Q: What surface of the target does the binder cover?

A: The target is a bacterial DUF1801 domain-containing protein, and the binder, a nanobody, lies across a mostly helical face that mixes hydrophobic and polar side chains. All structures and outcomes here are computed, and none has been checked by experiment.

Q: The target sequence is: MGVREEISKIPKLKNIGLALIDYIESLYPGIIFELKTKRWVPSENFVTFTVQHARAQNIVISLRGNPKEFLEFEELPLREGMGYGAYTECTLERANQLPALAMHVRKAYELYSEGSTRDKKHPKITEI

The starting nanobody is: EVQLVESGGGLVQAGGSLRLSCVASGITSGSMIAAWYRQPPGNERDWVATISYGDTDTADSVKGRFTVSRDNAKNTLYLQMNSLEPEDTATYYCWDFMHPIWGQGTLVTVSS

Folding the sequences together gives this model.
Amino acid sequence: MGVREEISKIPKLKNIGLALIDYIESLYPGIIFELKTKRWVPSENFVTFTVQHARAQNIVISLRGNPKEFLEFEELPLREGMGYGAYTECTLERANQLPALAMHVRKAYELYSEGSTRDKKHPKITEI
Amino acid sequence: EVQLVESGGGLVQAGGSLRLSCVASGITSGSMIAAWYRQPPGNERDWVATISYGDTDTADSVKGRFTVSRDNAKNTLYLQMNSLEPEDTATYYCWDFMHPIWGQGTLVTVSS
């Protein structure tokens, strides 16, 4: 079962969730998602997904970067993730959140890329 | 630089139709993931419709009345709005994953 197949189990999020996966693949062509326990972890780990299709019908997103690195939008509240200042978390549950989330995914990718080419130390999302 | 330009708004009577266009100026080949949003006067920006690789989804408030489509040859996103109601009055914005910056929008005013 792939990440797209699991996202498709949440009808209200199918179109926008698949669009988000397509966007991530456009940022890094050839990226591969692996399911580790309940979390989808990409080979370039600037973003991870926990797809909750049983009761909650949402997707928990973890982003590389401290919450203060991201612009805040009312429709997509951000919270501190694991790793004390290393990760940001949010929950995708409505289609109107997609533009804000896409901007955050792009920012997380930029931070990830800077870390891989600069002398700044950032833990990978998968290390938590 | 790439800009998103919405057009096609205007004043229309209730029950009428409008077709909005969104053109990306600059080079953008195969931006297959796009959306329409609207901001009613004094309110937050709301989602209207999304298209991803030909698959579409629309908000319940406009379901059956609005249709999103894309002409890839023209790099143009469309919103066909039928059976317009005064509650549809808003500034309409297109949004594109490859250009995650809001444009100025196009105003649609629906009179009763």
């Amino acid at each position: 079962m792939g990440v797209r197949e699991e996202i498709s189990k949440i009808p209200k999020l199918k179109n926008i969730g698949l669009a988000l996966i397509d966007y991530i693949e456009s940022l890094y062509p050839g990226i591969i998602f692996e399911l580790k326990t309940k979390r989808w972890v990409p080979s370039e780990n600037f973003v991870t997904f926990t797809v909750q299709h049983a009761r909650a019908q949402n997707i928990v997103i973890s982003l590389r970067g401290n919450p203060k690195e991201f612009l805040e939008f009312e429709e997509l509240p951000l919270r501190e993730g694991m790793g004390y200042g290393a990760y940001t978390e949010c929950t995708l549950e409505r289609a109107n959140q997609l533009p804000a989330l896409a901007m955050h995914v792009r920012k997380a990718y930029e931070l990830y890329s800077e870390g891989s080419t600069r002398d700044k130390k950032h833990p990978k999302i998968t290390e938590i | 630089e790439v800009q998103l330009v919405e057009s096609g708004g205007g004043l229309v009577q209730a029950g009428g139709s409008l077709r909005l266009s969104c053109v990306a100026s600059g080079i953008t080949s195969g931006s297959m993931i796009a959306a329409w949003y609207r901001q009613p006067p004094g309110n937050e920006r709301d989602w209207v419709a999304t298209i991803s690789y030909g698959d579409t989804d629309t908000a319940d408030s406009v379901k059956g009345r609005f249709t999103v489509s894309r002409d890839n040859a023209k790099n143009t996103l469309y919103l066909q709005m039928n059976s317009l109601e005064p509650e549809d009055t808003a500034t309409y914005y297109c949004w594109d994953f490859m250009h995650p910056i809001w444009g100025q929008g196009t105003l649609v005013t629906v009179s009763s």

Where do they meet?

A: Numbering runs sequentially along each chain, with no antibody scheme. The binder's I33, in CDR1, rests on the target's A19 and D22. In CDR2, Y53 meets the target's D22 and D57 meets its N15. In CDR3, W95, F97 and M98 together cover the target's A19, Y23, L98, P99 and A102. Framework residues Y37, W47 and W102 sit against the target's A95, N96 and P99. This design is the first baseline.

Q: So if I introduce M98I and P100D in CDR3, does predicted binding go down?

A: Yes, it drops, and the model cannot place the binder reliably. In the baseline, M98 lies against the target's Y23, and P100 grazes the target's M103 and R106. With no new contacts to inspect, neither mutation can be singled out.

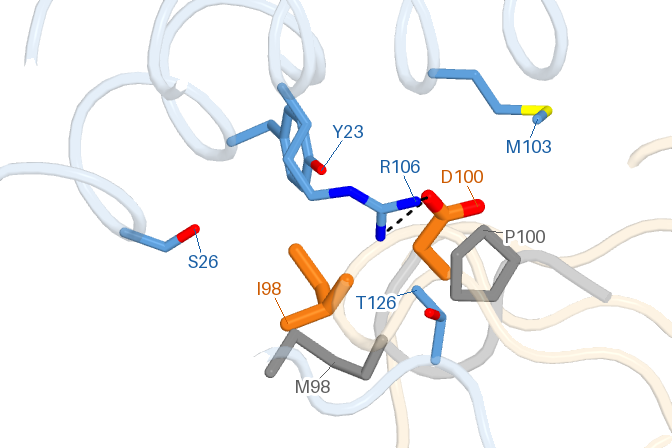
P100D and M98I near the target's Y23, M103 and R106, with old side chains gray, new ones orange and target residues blue. In every panel, a dashed line is a polar contact in that particular model; the text follows the consensus of the predictions, so the two can differ.

Q: Comment on whether S52N, F97W and P100T favour binding.

A: They disfavour it in the prediction, leaving no dependable pose. S52, in CDR2, just reaches the target's D22, while F97 sits among the target's A19, Y23 and L98. Both become larger as position 100 loses its rigid proline, so several causes are possible.

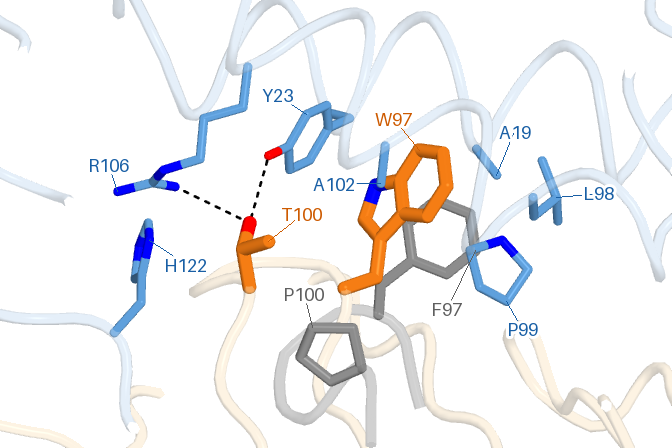
F97W and P100T with the target's A19, Y23, L98, A102 and R106.

Q: How would you describe the impact of F97W and P100T alone?

A: Negligible, most likely, and the baseline stays. W97 keeps the phenylalanine's partners and adds the target's A102. T100 contacts the target's Y23 and A102 and hydrogen-bonds to its R106, while Y53 gains a hydrogen bond to the target's D22. These additions bring no predicted advantage. The comparison does implicate S52N in the previous design's decline, since that is the only difference.

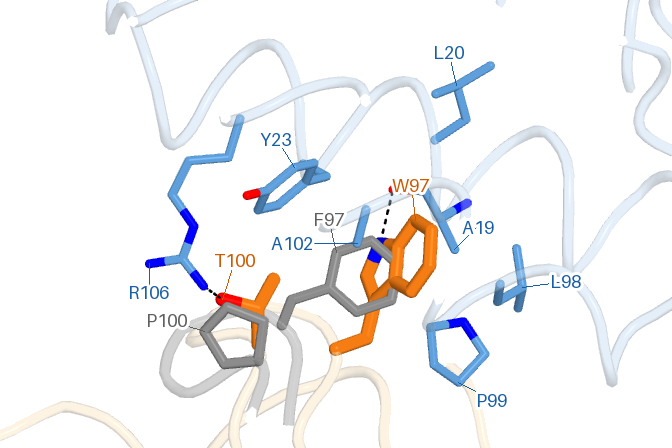
F97W and P100T among the target's Y23, L98, A102 and R106.

Q: If I introduce S52D, Y53V and W95D, does modelled binding go down?

A: Yes, it falls, and the pose becomes uncertain. D52 would put a negative charge near the target's acidic D22, and V53 removes the ring that lies on that residue. D95 replaces a tryptophan covering the target's P99 and A102 with a small, charged group poorly suited to a nonpolar patch. Any of these could contribute.

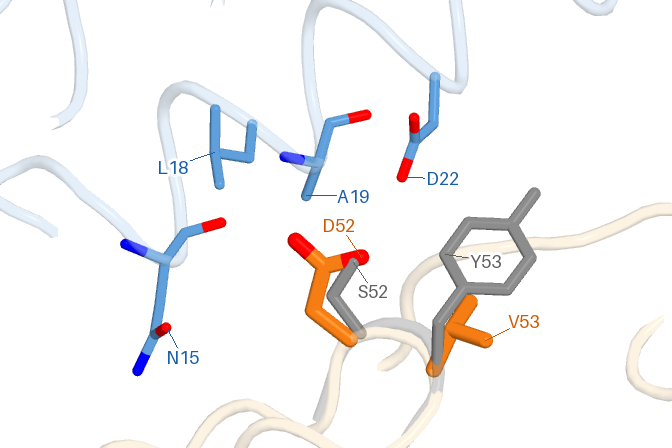
Y53V and S52D near the target's N15, A19 and D22, with the variant laid onto the baseline's pose.

Q: Do I33D, S52Q and F97L favour or disfavour binding?

A: They are predicted to disfavour it, and no convincing complex emerges. I33 offers a hydrophobic surface to the target's A19 and D22, whereas aspartate might repel D22. Q52 adds length nearby, and L97 removes the aromatic ring beside the target's Y23 and L98. Their effects cannot be separated.

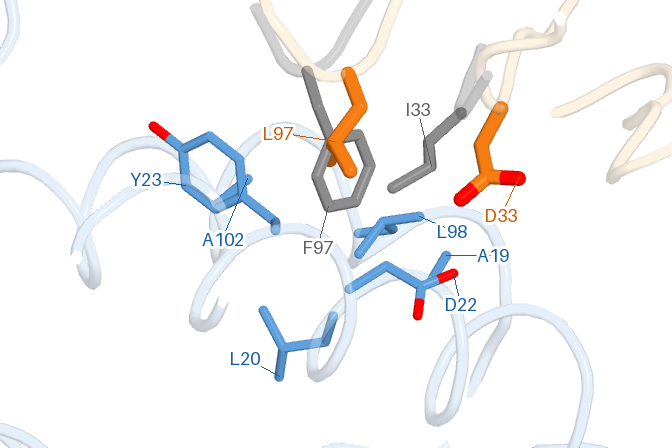
F97L and I33D beside the target's A19, D22, Y23 and L98.

Q: What is the impact of I33E, S52M and D57Y?

A: Negative, most likely, with no trustworthy placement. Position 33 again carries an acid near the target's D22, and position 52 again grows. Tyrosine is also much bulkier than the D57 that rests on the target's N15. Repulsion and crowding are both plausible.

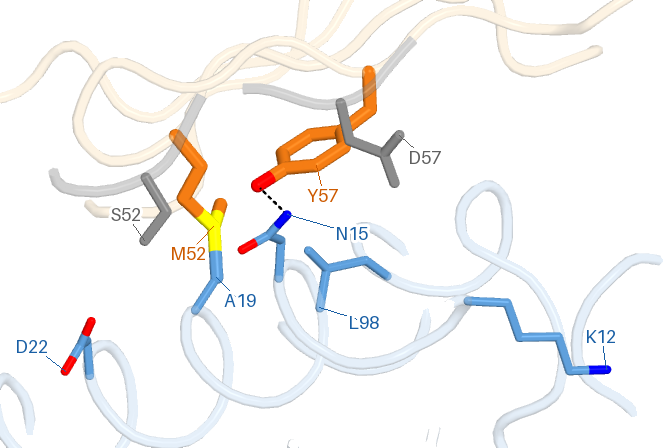
S52M and D57Y near the target's N15, A19 and D22.

Q: If I introduce Y53F and T56M in CDR2, does predicted binding go down?

A: No, it holds steady, so the baseline is unchanged, although the binder shifts. Lacking the hydroxyl, F53 lies on the target's N15 instead of D22. Position 56 has no lasting contact either way. I33 trades the target's D22 for L98, A35 reaches the target's P99, and W95 reaches its M103. Y37 loses its hydrogen bond to the backbone of the target's A95 and its contact with N96. Gains and losses apparently balance.

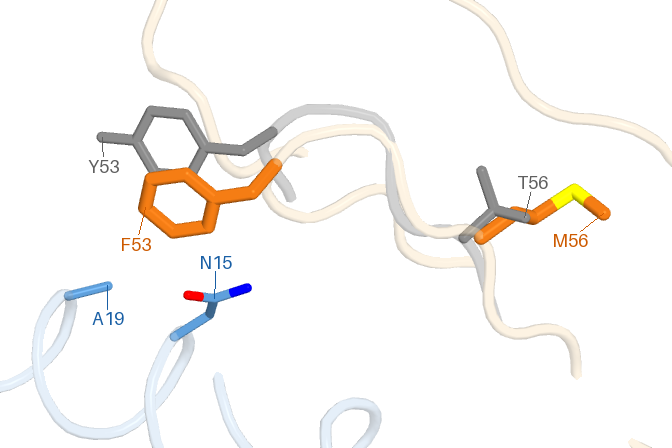
Y53F and T56M near the target's N15 and A19, with the old binder laid onto the new pose.

Q: Comment on whether T56N and P100E favour binding.

A: The prediction goes against them, and the binder finds no settled position. T56 makes no lasting contact, and P100 only brushes the target's M103 and R106. Glutamate might seem a natural partner for that arginine, but the contacts do not explain this result.

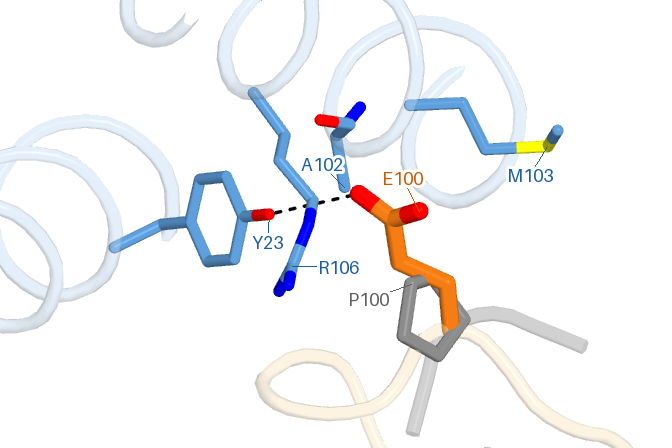
P100E beside the target's Y23, A102, M103 and R106.

Q: How would you describe the impact of D55N, M98I and H99N?

A: Positive, most likely, and this becomes the baseline. Where M98 lay on the target's Y23, the backbone of I98 now hydrogen-bonds to the target's R106. N99 lightly touches that arginine, which H99 did not steadily reach. Y37 loses contact with the target's N96. Position 55, in CDR2, stays clear of the target but sheds a negative charge. A better seated CDR3 may help, though the credit belongs to the group.

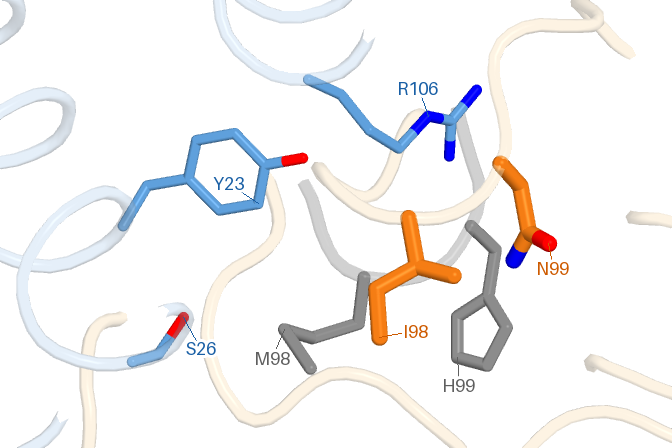
M98I and H99N near the target's Y23, S26 and R106.

Q: If I add I33F, T50P and T58I, does computed binding go down?

A: Yes, it drops. F33 touches the target's D22 and Y23, as I33 does in this baseline. But the CDR2 positions 50 and 58 lose their light contacts with the target's A19 and N15, respectively, and S52 loses a hydrogen bond to the target's D22. Proline lacks a backbone NH and may distort the strand leading into the loop.

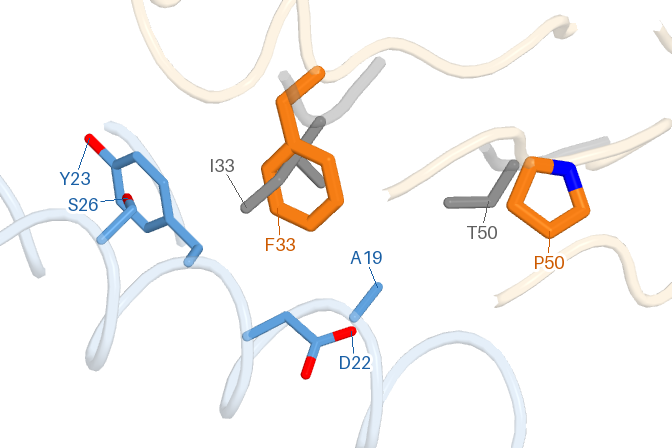
I33F and T50P with the target's A19, D22, Y23 and S26.

Q: Do D57P and F97Y favour or disfavour binding?

A: They disfavour it in the model. P57 still rests on the target's N15, and Y97 retains the target's Y23, L98 and A102. However, the hydrogen bond from the binder's backbone at 97 to Y23 disappears, as does I33's contact with Y23. The added hydroxyl may suit this hydrophobic site poorly, or the proline may strain CDR2.

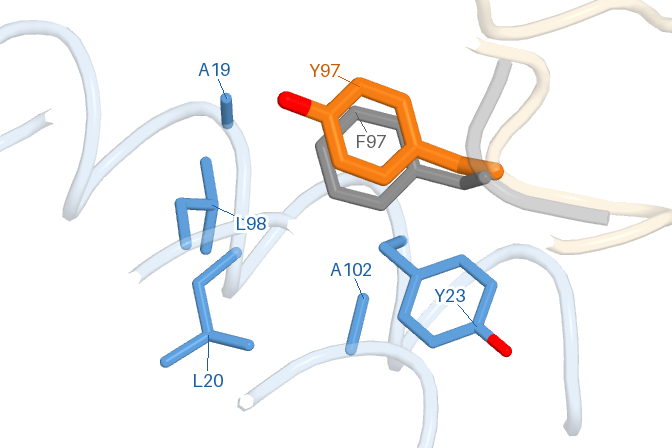
F97Y among the target's A19, Y23, L98 and A102.

Q: What is the impact of T28S, I33M and A34V in CDR1?

A: Positive, most likely, so they are carried into the baseline. M33 keeps the isoleucine's contacts with the target's D22 and Y23 and also reaches its A19. A long, flexible, uncharged side chain may follow the helix surface more closely. Positions 28 and 34 have no steady contact before or after, but could contribute by shaping the loop.

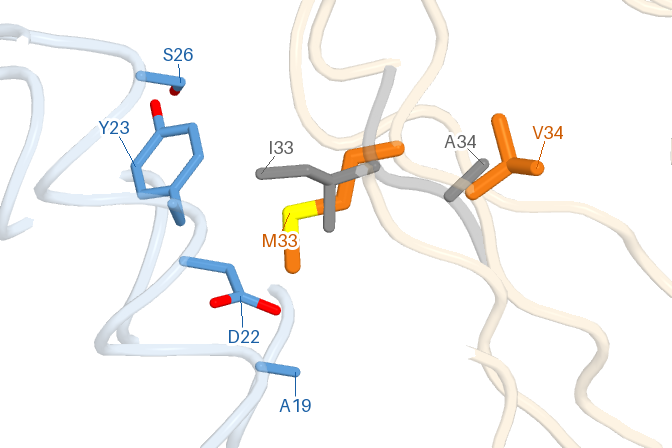
I33M and A34V near the target's A19, D22, Y23 and S26.

Q: If I introduce G54K and P100D, does predicted binding go down?

A: No, it goes up substantially, giving a new baseline with a shifted pose. G54, in CDR2, had no steady contact, whereas K54 forms a salt bridge with the target's D22. D100 keeps the proline's contact with the target's M103 but loses R106. Y53 now lies on the target's D22, and W47 on its N96. M33 leaves the target's A19 and Y37 leaves its P99. The framework's E44 loses a hydrogen bond to the target's N96 and approaches the like-charged E74.

The salt bridge is an appealing explanation, but G54K never appears alone. Notably, M98I and P100D now coexist, although that pair lowered predicted binding in the starting design. Their effect evidently depends on the rest of the binder.

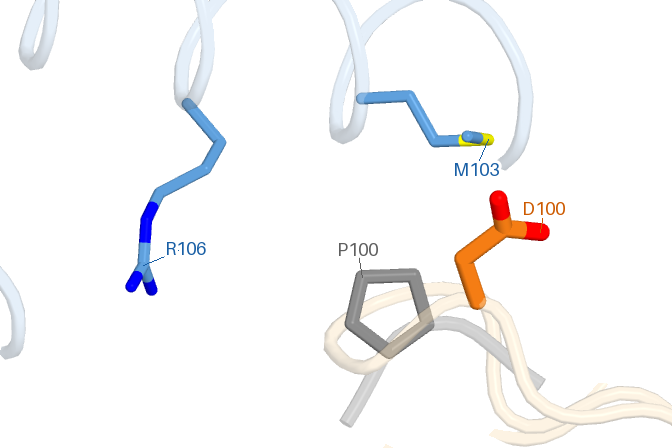
P100D beside the target's M103 and R106.

Q: Comment on whether K54R, D57N and F97L favour binding.

A: They strongly disfavour it in the prediction, and no reliable pose remains. Arginine keeps the charge that pairs with the target's D22 but changes its geometry. D57 hydrogen-bonds to the target's N15 and touches its A95, and asparagine alters both charge and bonding pattern. F97 now covers the target's L98, P99 and A102, which leucine may fill less well. Each mutation is modest, and none is isolated.

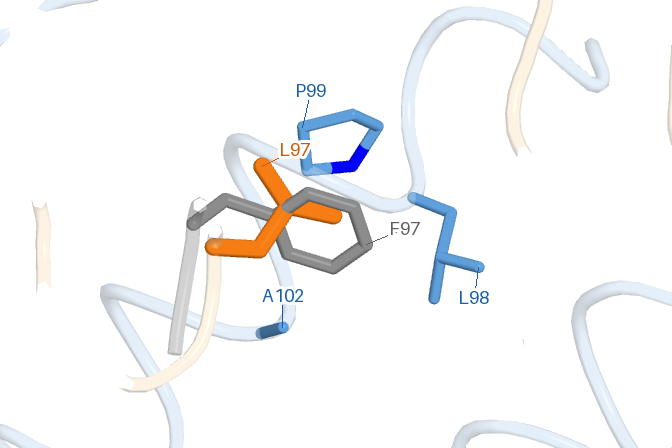
F97L near the target's L98, P99 and A102, with the variant laid onto the baseline's pose.

Q: How would you describe the impact of M33I and D57N?

A: Strongly negative, most likely, again without a credible complex. The shorter, branched isoleucine replaces a methionine lying on the target's Y23, and D57N alters the partner of the target's N15. Isoleucine served in earlier baselines and D57N appears in both of these latest designs, which casts suspicion on D57N without proving it responsible.

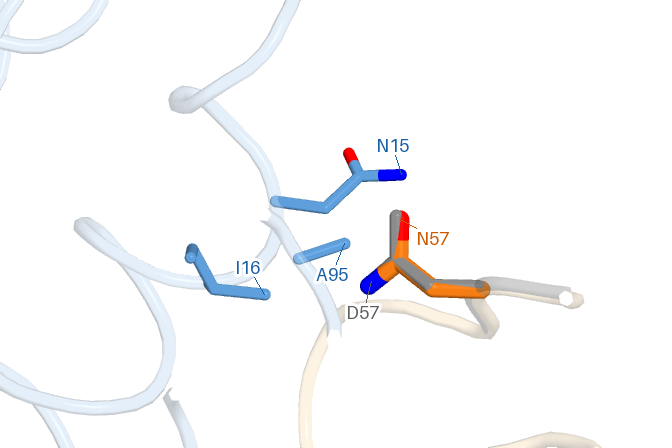
D57N near the target's N15, I16 and A95, with the variant laid onto the baseline's pose.

Q: If I introduce Y53K and I98L, does modelled binding go down?

A: Yes, it drops sharply. Y53 lies across the target's D22 and Y23, while K53 keeps no stable contact, and D57 loses its hydrogen bond to the target's N15. L98 on the binder retains the target's Y23 and adds a backbone hydrogen bond to R106. The visible losses are in CDR2, suggesting that a positive charge near D22 cannot stand in for the ring at 53.

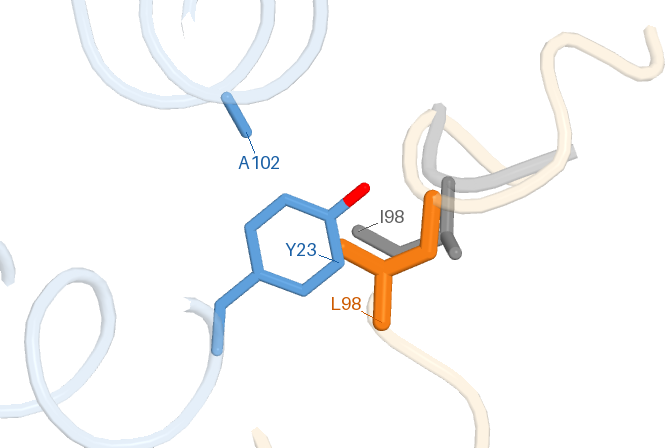
I98L beside the target's Y23 and A102.

Q: Do T50F, S52D and I98Q favour or disfavour binding?

A: They are expected to disfavour it heavily, and the binder's placement is uncertain. T50 skims the target's L98 and P99, and S52 its A19 and L98. A large ring and a charge may fit badly against that nonpolar surface. Glutamine also puts a polar group where I98 meets the target's Y23.

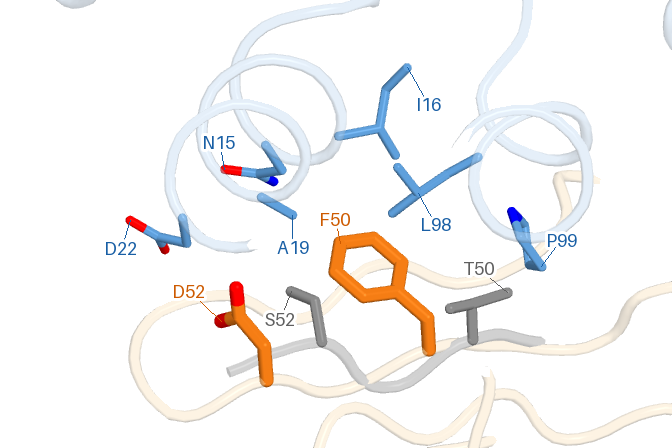
T50F and S52D with the target's A19, D22, L98 and P99.

Q: What is the impact of S52I and F97L?

A: Strongly negative, most likely. I52 presses on the target's A19 and L98, which serine only grazed, and N55 also reaches A19. L97 gains a backbone hydrogen bond to the target's Y23 and keeps P99, but loses L98 and A102. The K54 salt bridge disappears, along with Y53's contact with the target's Y23 and D57's with its A95. Extra bulk at 52 may displace CDR2, or the smaller residue at 97 may unsettle the whole fit.

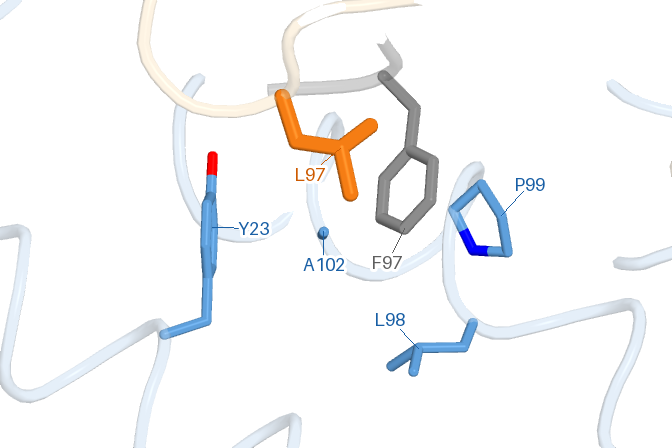
F97L among the target's Y23, L98, P99 and A102.

Q: Which design is best overall?

A: The one carrying T28S, I33M, A34V, G54K, D55N, M98I, H99N and P100D. Its interface is confidently modelled, and its predicted binding is far better than the starting design's.

Its sequence is: EVQLVESGGGLVQAGGSLRLSCVASGISSGSMMVAWYRQPPGNERDWVATISYKNTDTADSVKGRFTVSRDNAKNTLYLQMNSLEPEDTATYYCWDFINDIWGQGTLVTVSS

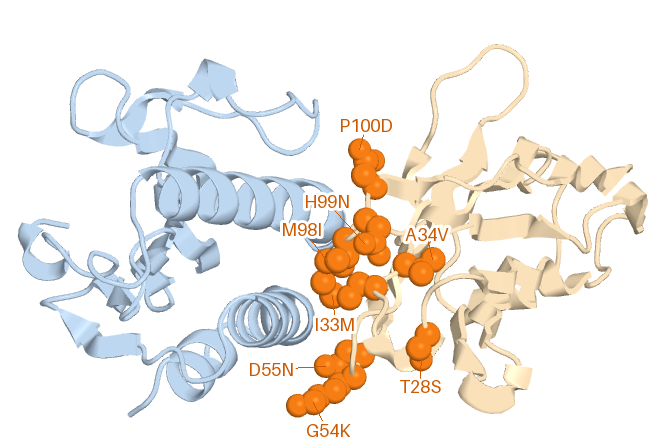
The final complex, with the target pale blue, the binder pale orange and side chains that differ from the start as orange spheres.

Q: What does this target want from a binder?

A: The predictions favour hydrophobic cover bordered by well-placed polar groups, though most mutations come in combinations. The binder's aromatic W95 and F97 cover the target's F73, L98, P99, A102 and M103, with W47 on its A95 and N96. The nonpolar M33 and I98 join Y53 around the target's Y23. Lysine at 54 pairs with the target's D22, while N55, the backbone of T56 and the aspartate at 57 hold the target's N15.

The predictions also favour keeping serine at 52, since every design replacing it fares worse, and an aromatic ring at 53 and 97. They argue against acids at 33 or 95, proline or a large ring at 50, and replacing D57. Position 100 depends on its context, and an added contact is worth little if it displaces those already in place.